# Minibinder design against enamine/imine deaminase

The target is enamine/imine deaminase from Alphaproteobacteria.

Target sequence: MLKIVNKGARSDLPFSPAIVAGDMVFVSGQASVGREDGHIINGTFEEEMRRSIENMEAILLAEGLTLDHVINVRCYLARSEDVAEHNRIYAEYFSEPRPTRTTITGVLGTMLKYELDCVAYAPQRRQEAKRD

Starting binder sequence: NEDDEFFEEALETFLRAIRNNPDYPLDDFEKIVNSLKRVYERLVARAREKGEDTSELEEIWKAFQEVAEAYERAFKARRR

All structures and binding effects here are computed predictions that only experiments could confirm.

## Helix 2 and the target's acidic residues

The first design combines p.Ala10Leu, p.Lys31Ala and p.Arg42His, and ranks far worse than the starting binder, which remains the parent sequence. In the parent, binder Ala10 on helix 1 touches target Leu61. On helix 2, Lys31 rests against target Asp68 and Arg42 forms salt bridges with target Glu54 and Glu57. The variant cannot be placed reliably on the target. A shorter, mostly neutral histidine probably cannot sustain those bridges, though the edits are not separated.

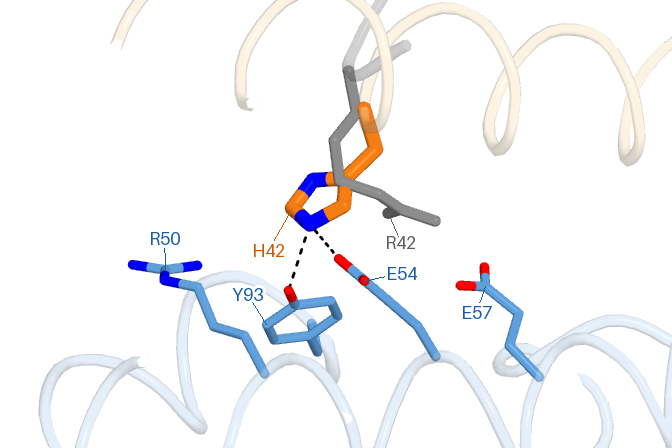
Binder edit p.Arg42His, with the old side chain gray, the new one orange, and target Arg50, Glu54, Glu57 and Tyr93 blue. Each close-up shows one of several predicted models, with close polar atoms joined by dashes; the description keeps to bonds found in a majority of the models.

Together, p.Ser35Ala, p.Arg38Lys and p.Arg42Gln are far inferior by the score. Binder Ser35 originally hydrogen-bonds to target Thr66 and Asp68, and binder Arg38 pairs with the same aspartate. No dependable complex emerges. Losing the hydroxyl, the arginine geometry at 38 and the charge at 42 could each contribute.

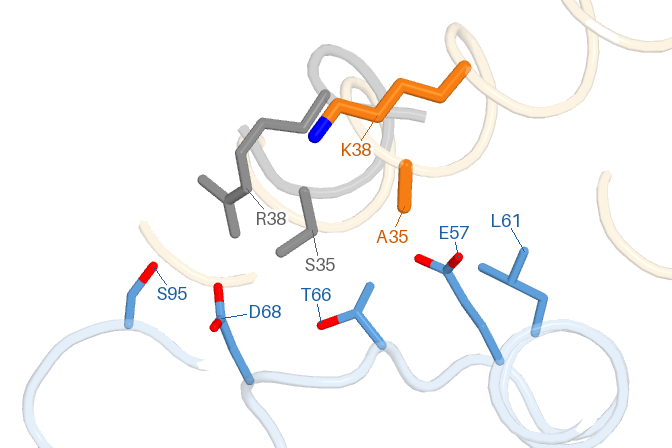
Binder edits p.Ser35Ala and p.Arg38Lys, with target Glu57, Leu61, Thr66 and Asp68.

## The binder loop and the target's C-terminal region

The loop edit p.Pro25Val ranks worse. Proline grazes target Gln124, whereas valine finds no lasting partner. Binder Leu36 takes over from Ile32 against target Thr66, and binder Asp28 loses its hydrogen bond to target His69. Proline's rigidity may help position the start of helix 2.

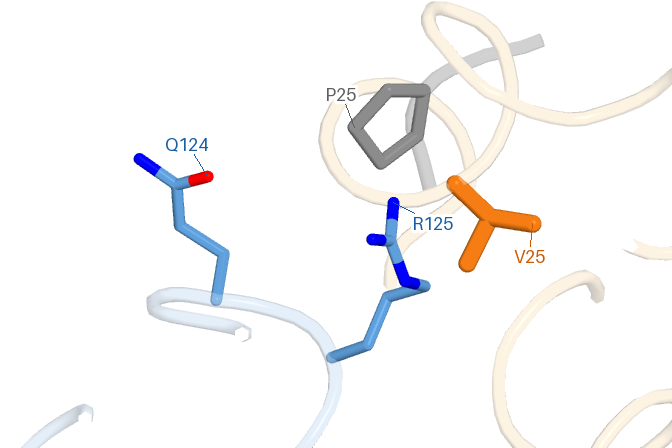
Binder edit p.Pro25Val, with target Gln124 and Arg125.

With p.Tyr24Phe, the binder is predicted to bind more tightly. The loop tyrosine has no persistent target contact, but phenylalanine lies against target Arg125, and binder Lys31 gains contact with target His69. Removing the hydroxyl plausibly lets the ring settle along the arginine side chain. This design becomes the parent sequence.

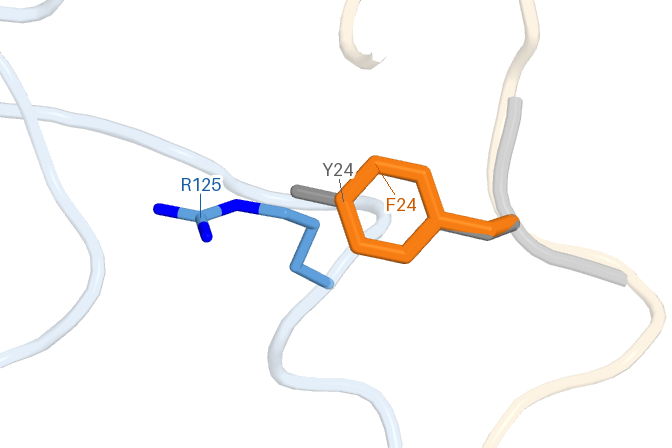
Binder edit p.Tyr24Phe, with target Arg125.

## The surface around target Leu61 and Thr66

On helix 1, p.Phe6Tyr ranks about level with the parent sequence and is not kept. Either ring covers target Ala58 and Leu61. Tyrosine adds hydrogen bonds to the backbone of target Glu57 and Ala58, which may only repay the cost of taking its hydroxyl out of water.

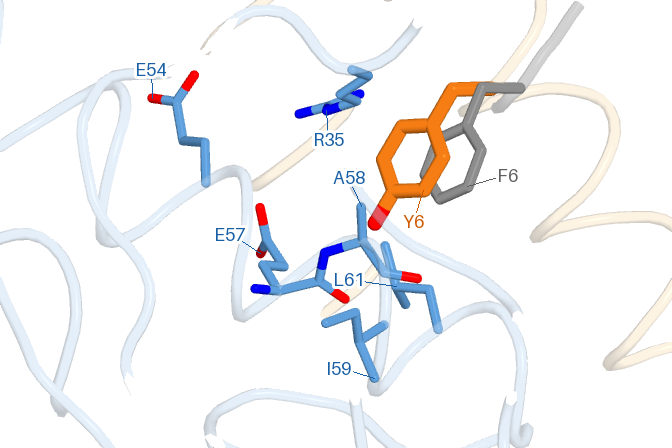
Binder edit p.Phe6Tyr, with target Glu57, Ala58 and Leu61.

Farther along that helix, p.Ala17Val is inferior by the score. Neither residue holds a target contact, yet binder Pro25, Asp28 and Lys31 lose their respective interactions with target Gln124, His69 and Asp68. The branched side chain may act indirectly, by altering how the binder's helices sit.

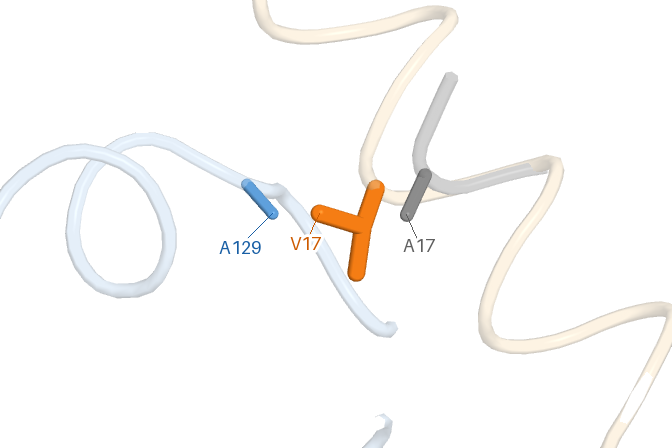
Binder edit p.Ala17Val, with target Ala129.

A design carrying p.Ala10Tyr, p.Ile32Gln and p.Val39Tyr ranks far worse. In the parent sequence, Ala10 meets target Leu61, Ile32 nestles against target Thr66, His69 and Arg125, and Val39 brushes target Glu57. The variant's placement is uncertain, so crowding by the tyrosines and loss of nonpolar packing at 32 are only possible explanations.

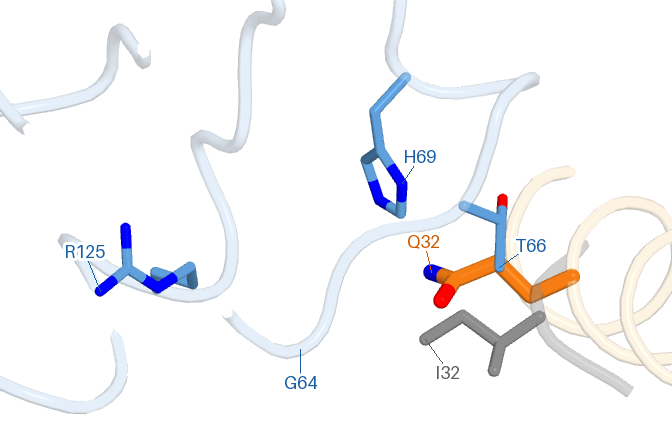
Binder edit p.Ile32Gln, with target Gly64, Thr66, His69 and Arg125.

The p.Ile32Leu design is predicted to bind more weakly. Of isoleucine's contacts, leucine retains only a glancing one with target Thr66, and the interactions lost with p.Ala17Val disappear again. Since both side chains are hydrophobic and equal in size, branching shape appears to matter at this helix 2 position.

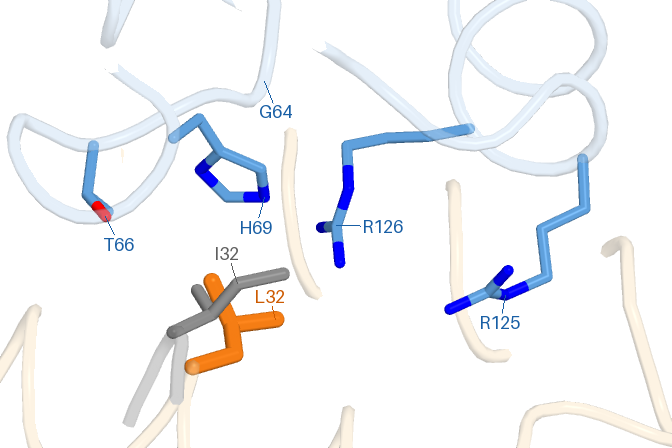
Binder edit p.Ile32Leu, with target Thr66, His69 and Arg125.

## The polar face of helix 2

By the score, p.Arg46Ile is far inferior. Binder Arg46 forms a salt bridge with target Glu54, despite lying near the like charge of target Arg50. With isoleucine there is no credible bound arrangement, suggesting that the long, charged side chain is worth more than any repulsion it incurs.

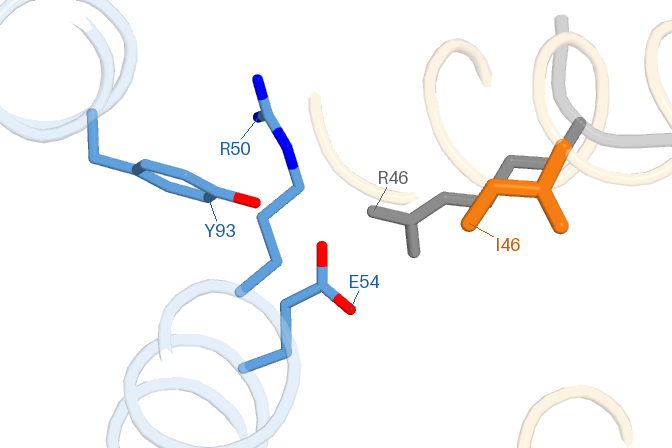
Binder edit p.Arg46Ile, with target Arg50, Glu54 and Tyr93.

The combination of p.Phe14Tyr, p.Asp27Glu and p.Arg38Pro ranks far worse. In the parent sequence, Phe14 on helix 1 has no stable target contact, Asp27 just reaches target Gln124, and Arg38 pairs with target Asp68. The new contacts cannot be assigned reliably. Proline is the likeliest cause, as it removes the charge and tends to break helices, but it is not tested alone.

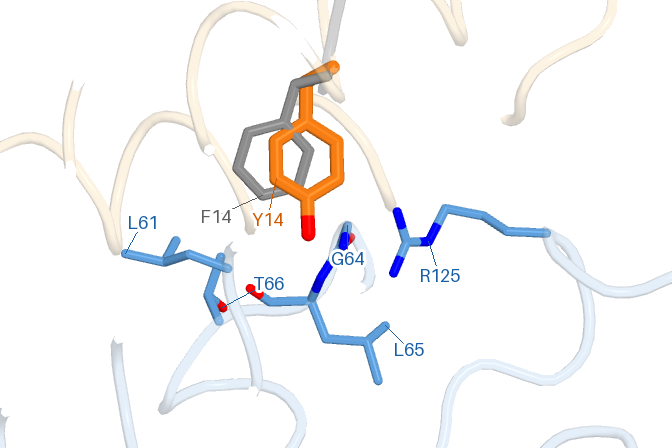
Binder edit p.Phe14Tyr, overlaid on the earlier design's pose, with target Leu61, Gly64, Leu65 and Thr66.

With p.Lys31Phe, p.Ser35Asp and p.Arg42Ser, the binder is predicted to bind far more weakly. Beforehand, its Lys31 touches target Asp68 and His69, its Ser35 touches target Thr66, and its Arg42 bridges target Glu54 and Glu57. Afterward, no trustworthy complex is found. Removing positive charges while adding a negative one near target Asp68 probably suits this acidic surface poorly.

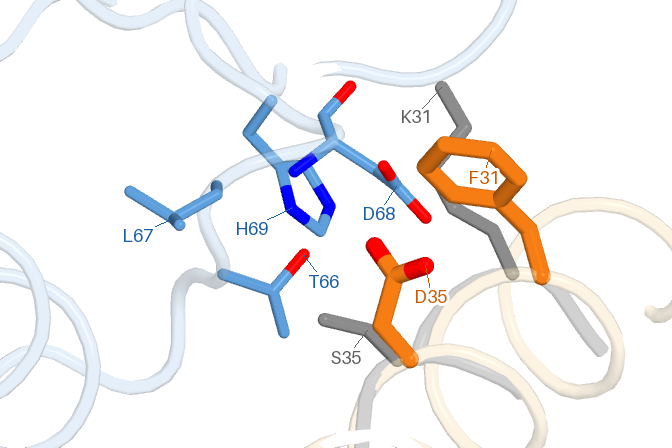
Binder edits p.Lys31Phe and p.Ser35Asp, overlaid on the earlier design's pose, with target Thr66, Asp68 and His69.

## The helical bundle and the interface rim

The design joining p.Phe6Tyr, p.Ala10Leu and p.Ala17Val ranks better and becomes the parent sequence, retaining Phe24. The binder shifts on the target. Its residue 6 leaves target Ala58 and Leu61 to lie against Arg35 and Glu54, hydrogen-bonding to target Glu57 and the Glu54 backbone. Binder Leu10 spans target Glu57, Ala58 and Leu61, where alanine reached only Leu61, and binder Val17 now meets target Ala62. Binder Glu2 and Glu9 gain salt bridges to target Arg51 and Arg35, respectively.

In exchange, binder Asp3 approaches the like charge of target Glu54, binder Asp28 loses its hydrogen bond to target His69, and binder Lys31 leaves target Asp68. Alone, Tyr6 is neutral and Val17 unfavorable, while Leu10 also appears in a much poorer combination. The edits therefore seem to cooperate in reseating helix 1, and none can take sole credit.

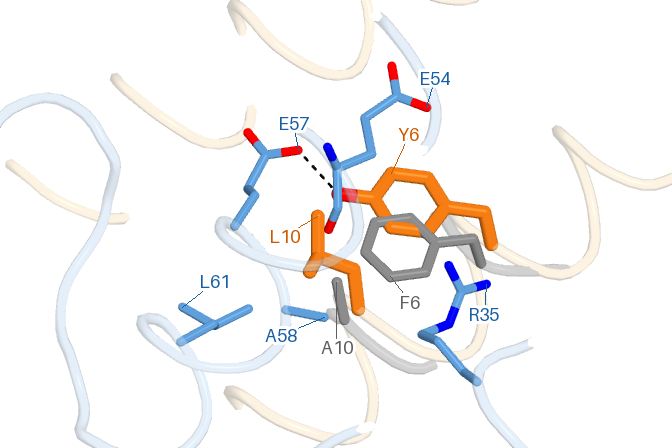
Binder edits p.Phe6Tyr and p.Ala10Leu, with the old binder overlaid on the new pose beside target Arg35, Glu54, Glu57, Ala58 and Leu61.

On helix 3, p.Phe75Ile leaves the ranking essentially unchanged and is not carried forward. Neither side chain engages the target steadily, consistent with a position outside the interface.

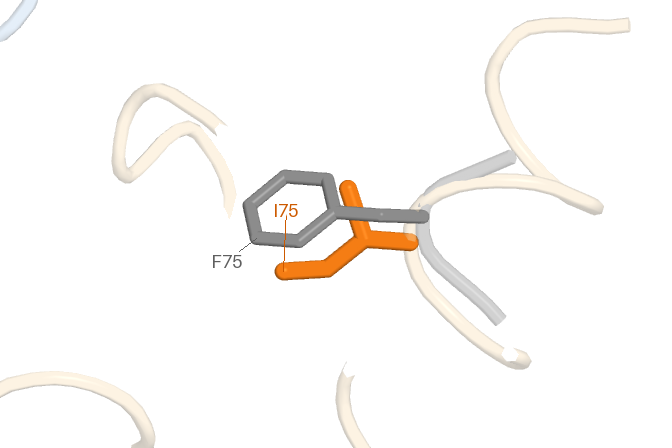
Binder edit p.Phe75Ile, with no target residue close enough to draw.

The p.Asp27Ser design is comparable by the score, so the parent sequence stands. In this pose aspartate has no regular target partner, and serine only skims target Glu128, apparently too lightly to matter.

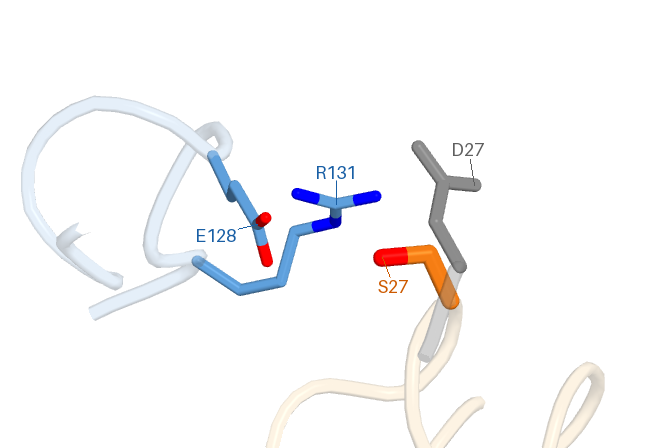
Binder edit p.Asp27Ser, with target Glu128 and Arg131.

Combining p.Thr13Ile, p.Phe24Arg and p.Asp28Phe gives a design that ranks far worse. In the parent sequence, Thr13 sits against target Leu61 and Ala62, while Phe24 and Asp28 lightly touch target Gly64 and Gln124, respectively. The variant has no reliable placement, and the contacts do not reveal which edit is responsible.

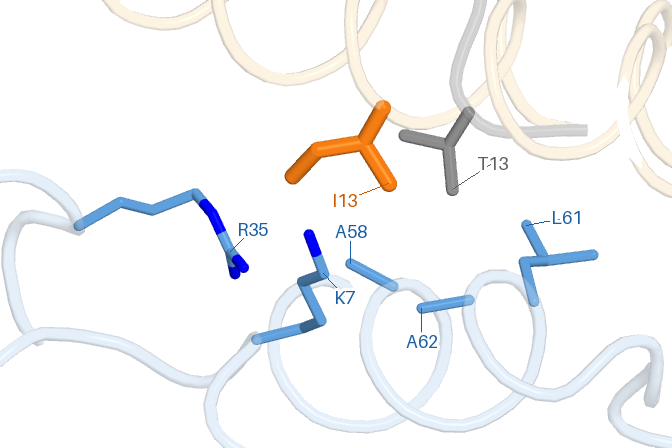
Binder edit p.Thr13Ile, with target Ala58, Leu61 and Ala62.

A binder with p.Ser35Thr, p.Leu36Met and p.Arg38His is predicted to bind more weakly. Its Thr35 still touches target Thr66 but lacks serine's hydrogen bonds to Thr66 and Asp68, and its His38 gives up the salt bridge to target Asp68. Methionine contacts target Leu61 more fully than leucine does, which seemingly cannot offset the polar losses.

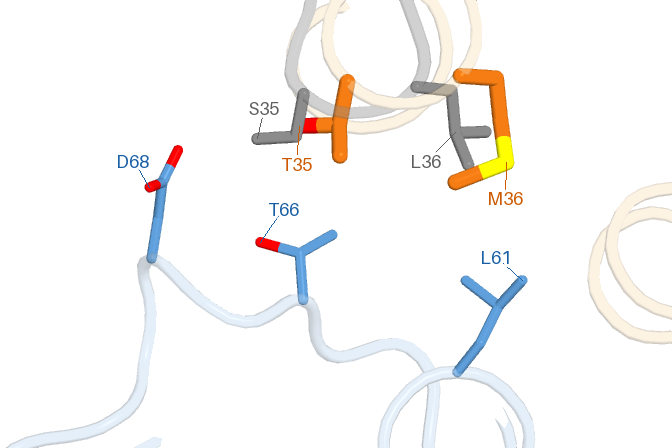
Binder edits p.Ser35Thr and p.Leu36Met, with target Leu61, Thr66 and Asp68.

## The whole interface

The best design overall carries p.Phe6Tyr, p.Ala10Leu, p.Ala17Val and p.Tyr24Phe, and ranks better than the start, with a confidently predicted interface.

Final binder sequence: NEDDEYFEELLETFLRVIRNNPDFPLDDFEKIVNSLKRVYERLVARAREKGEDTSELEEIWKAFQEVAEAYERAFKARRR

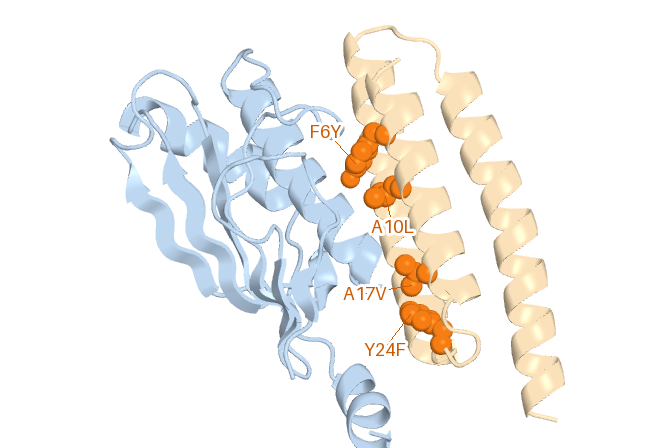
The final complex, with the target pale blue, the binder pale orange, and side chains that differ from the start as orange spheres.

The predictions favor a binder whose helix 1 covers the target's nonpolar Ala58, Leu61 and Ala62 patch using Leu10, Thr13, Phe14 and Val17. Beside that patch, binder Tyr6 supplies a hydrogen-bonding ring, and Glu2 and Glu9 pair with target arginines. Tyr6, Leu10 and Val17 are supported as a set. Phenylalanine at 24, proline at 25 and isoleucine at 32 are preferred in single edits made before the pose shifts.

On helix 2, the predictions favor a small hydroxyl side chain at 35 for target Thr66 and Asp68, and arginines at 38, 42 and 46 for the acidic surface formed by target Glu54, Glu57 and Asp68. Of these binder positions, only 46 is tested alone. They argue against stripping those positive charges, placing an acid near target Asp68, putting proline within helix 2, or trading its polar contacts for extra hydrophobic bulk.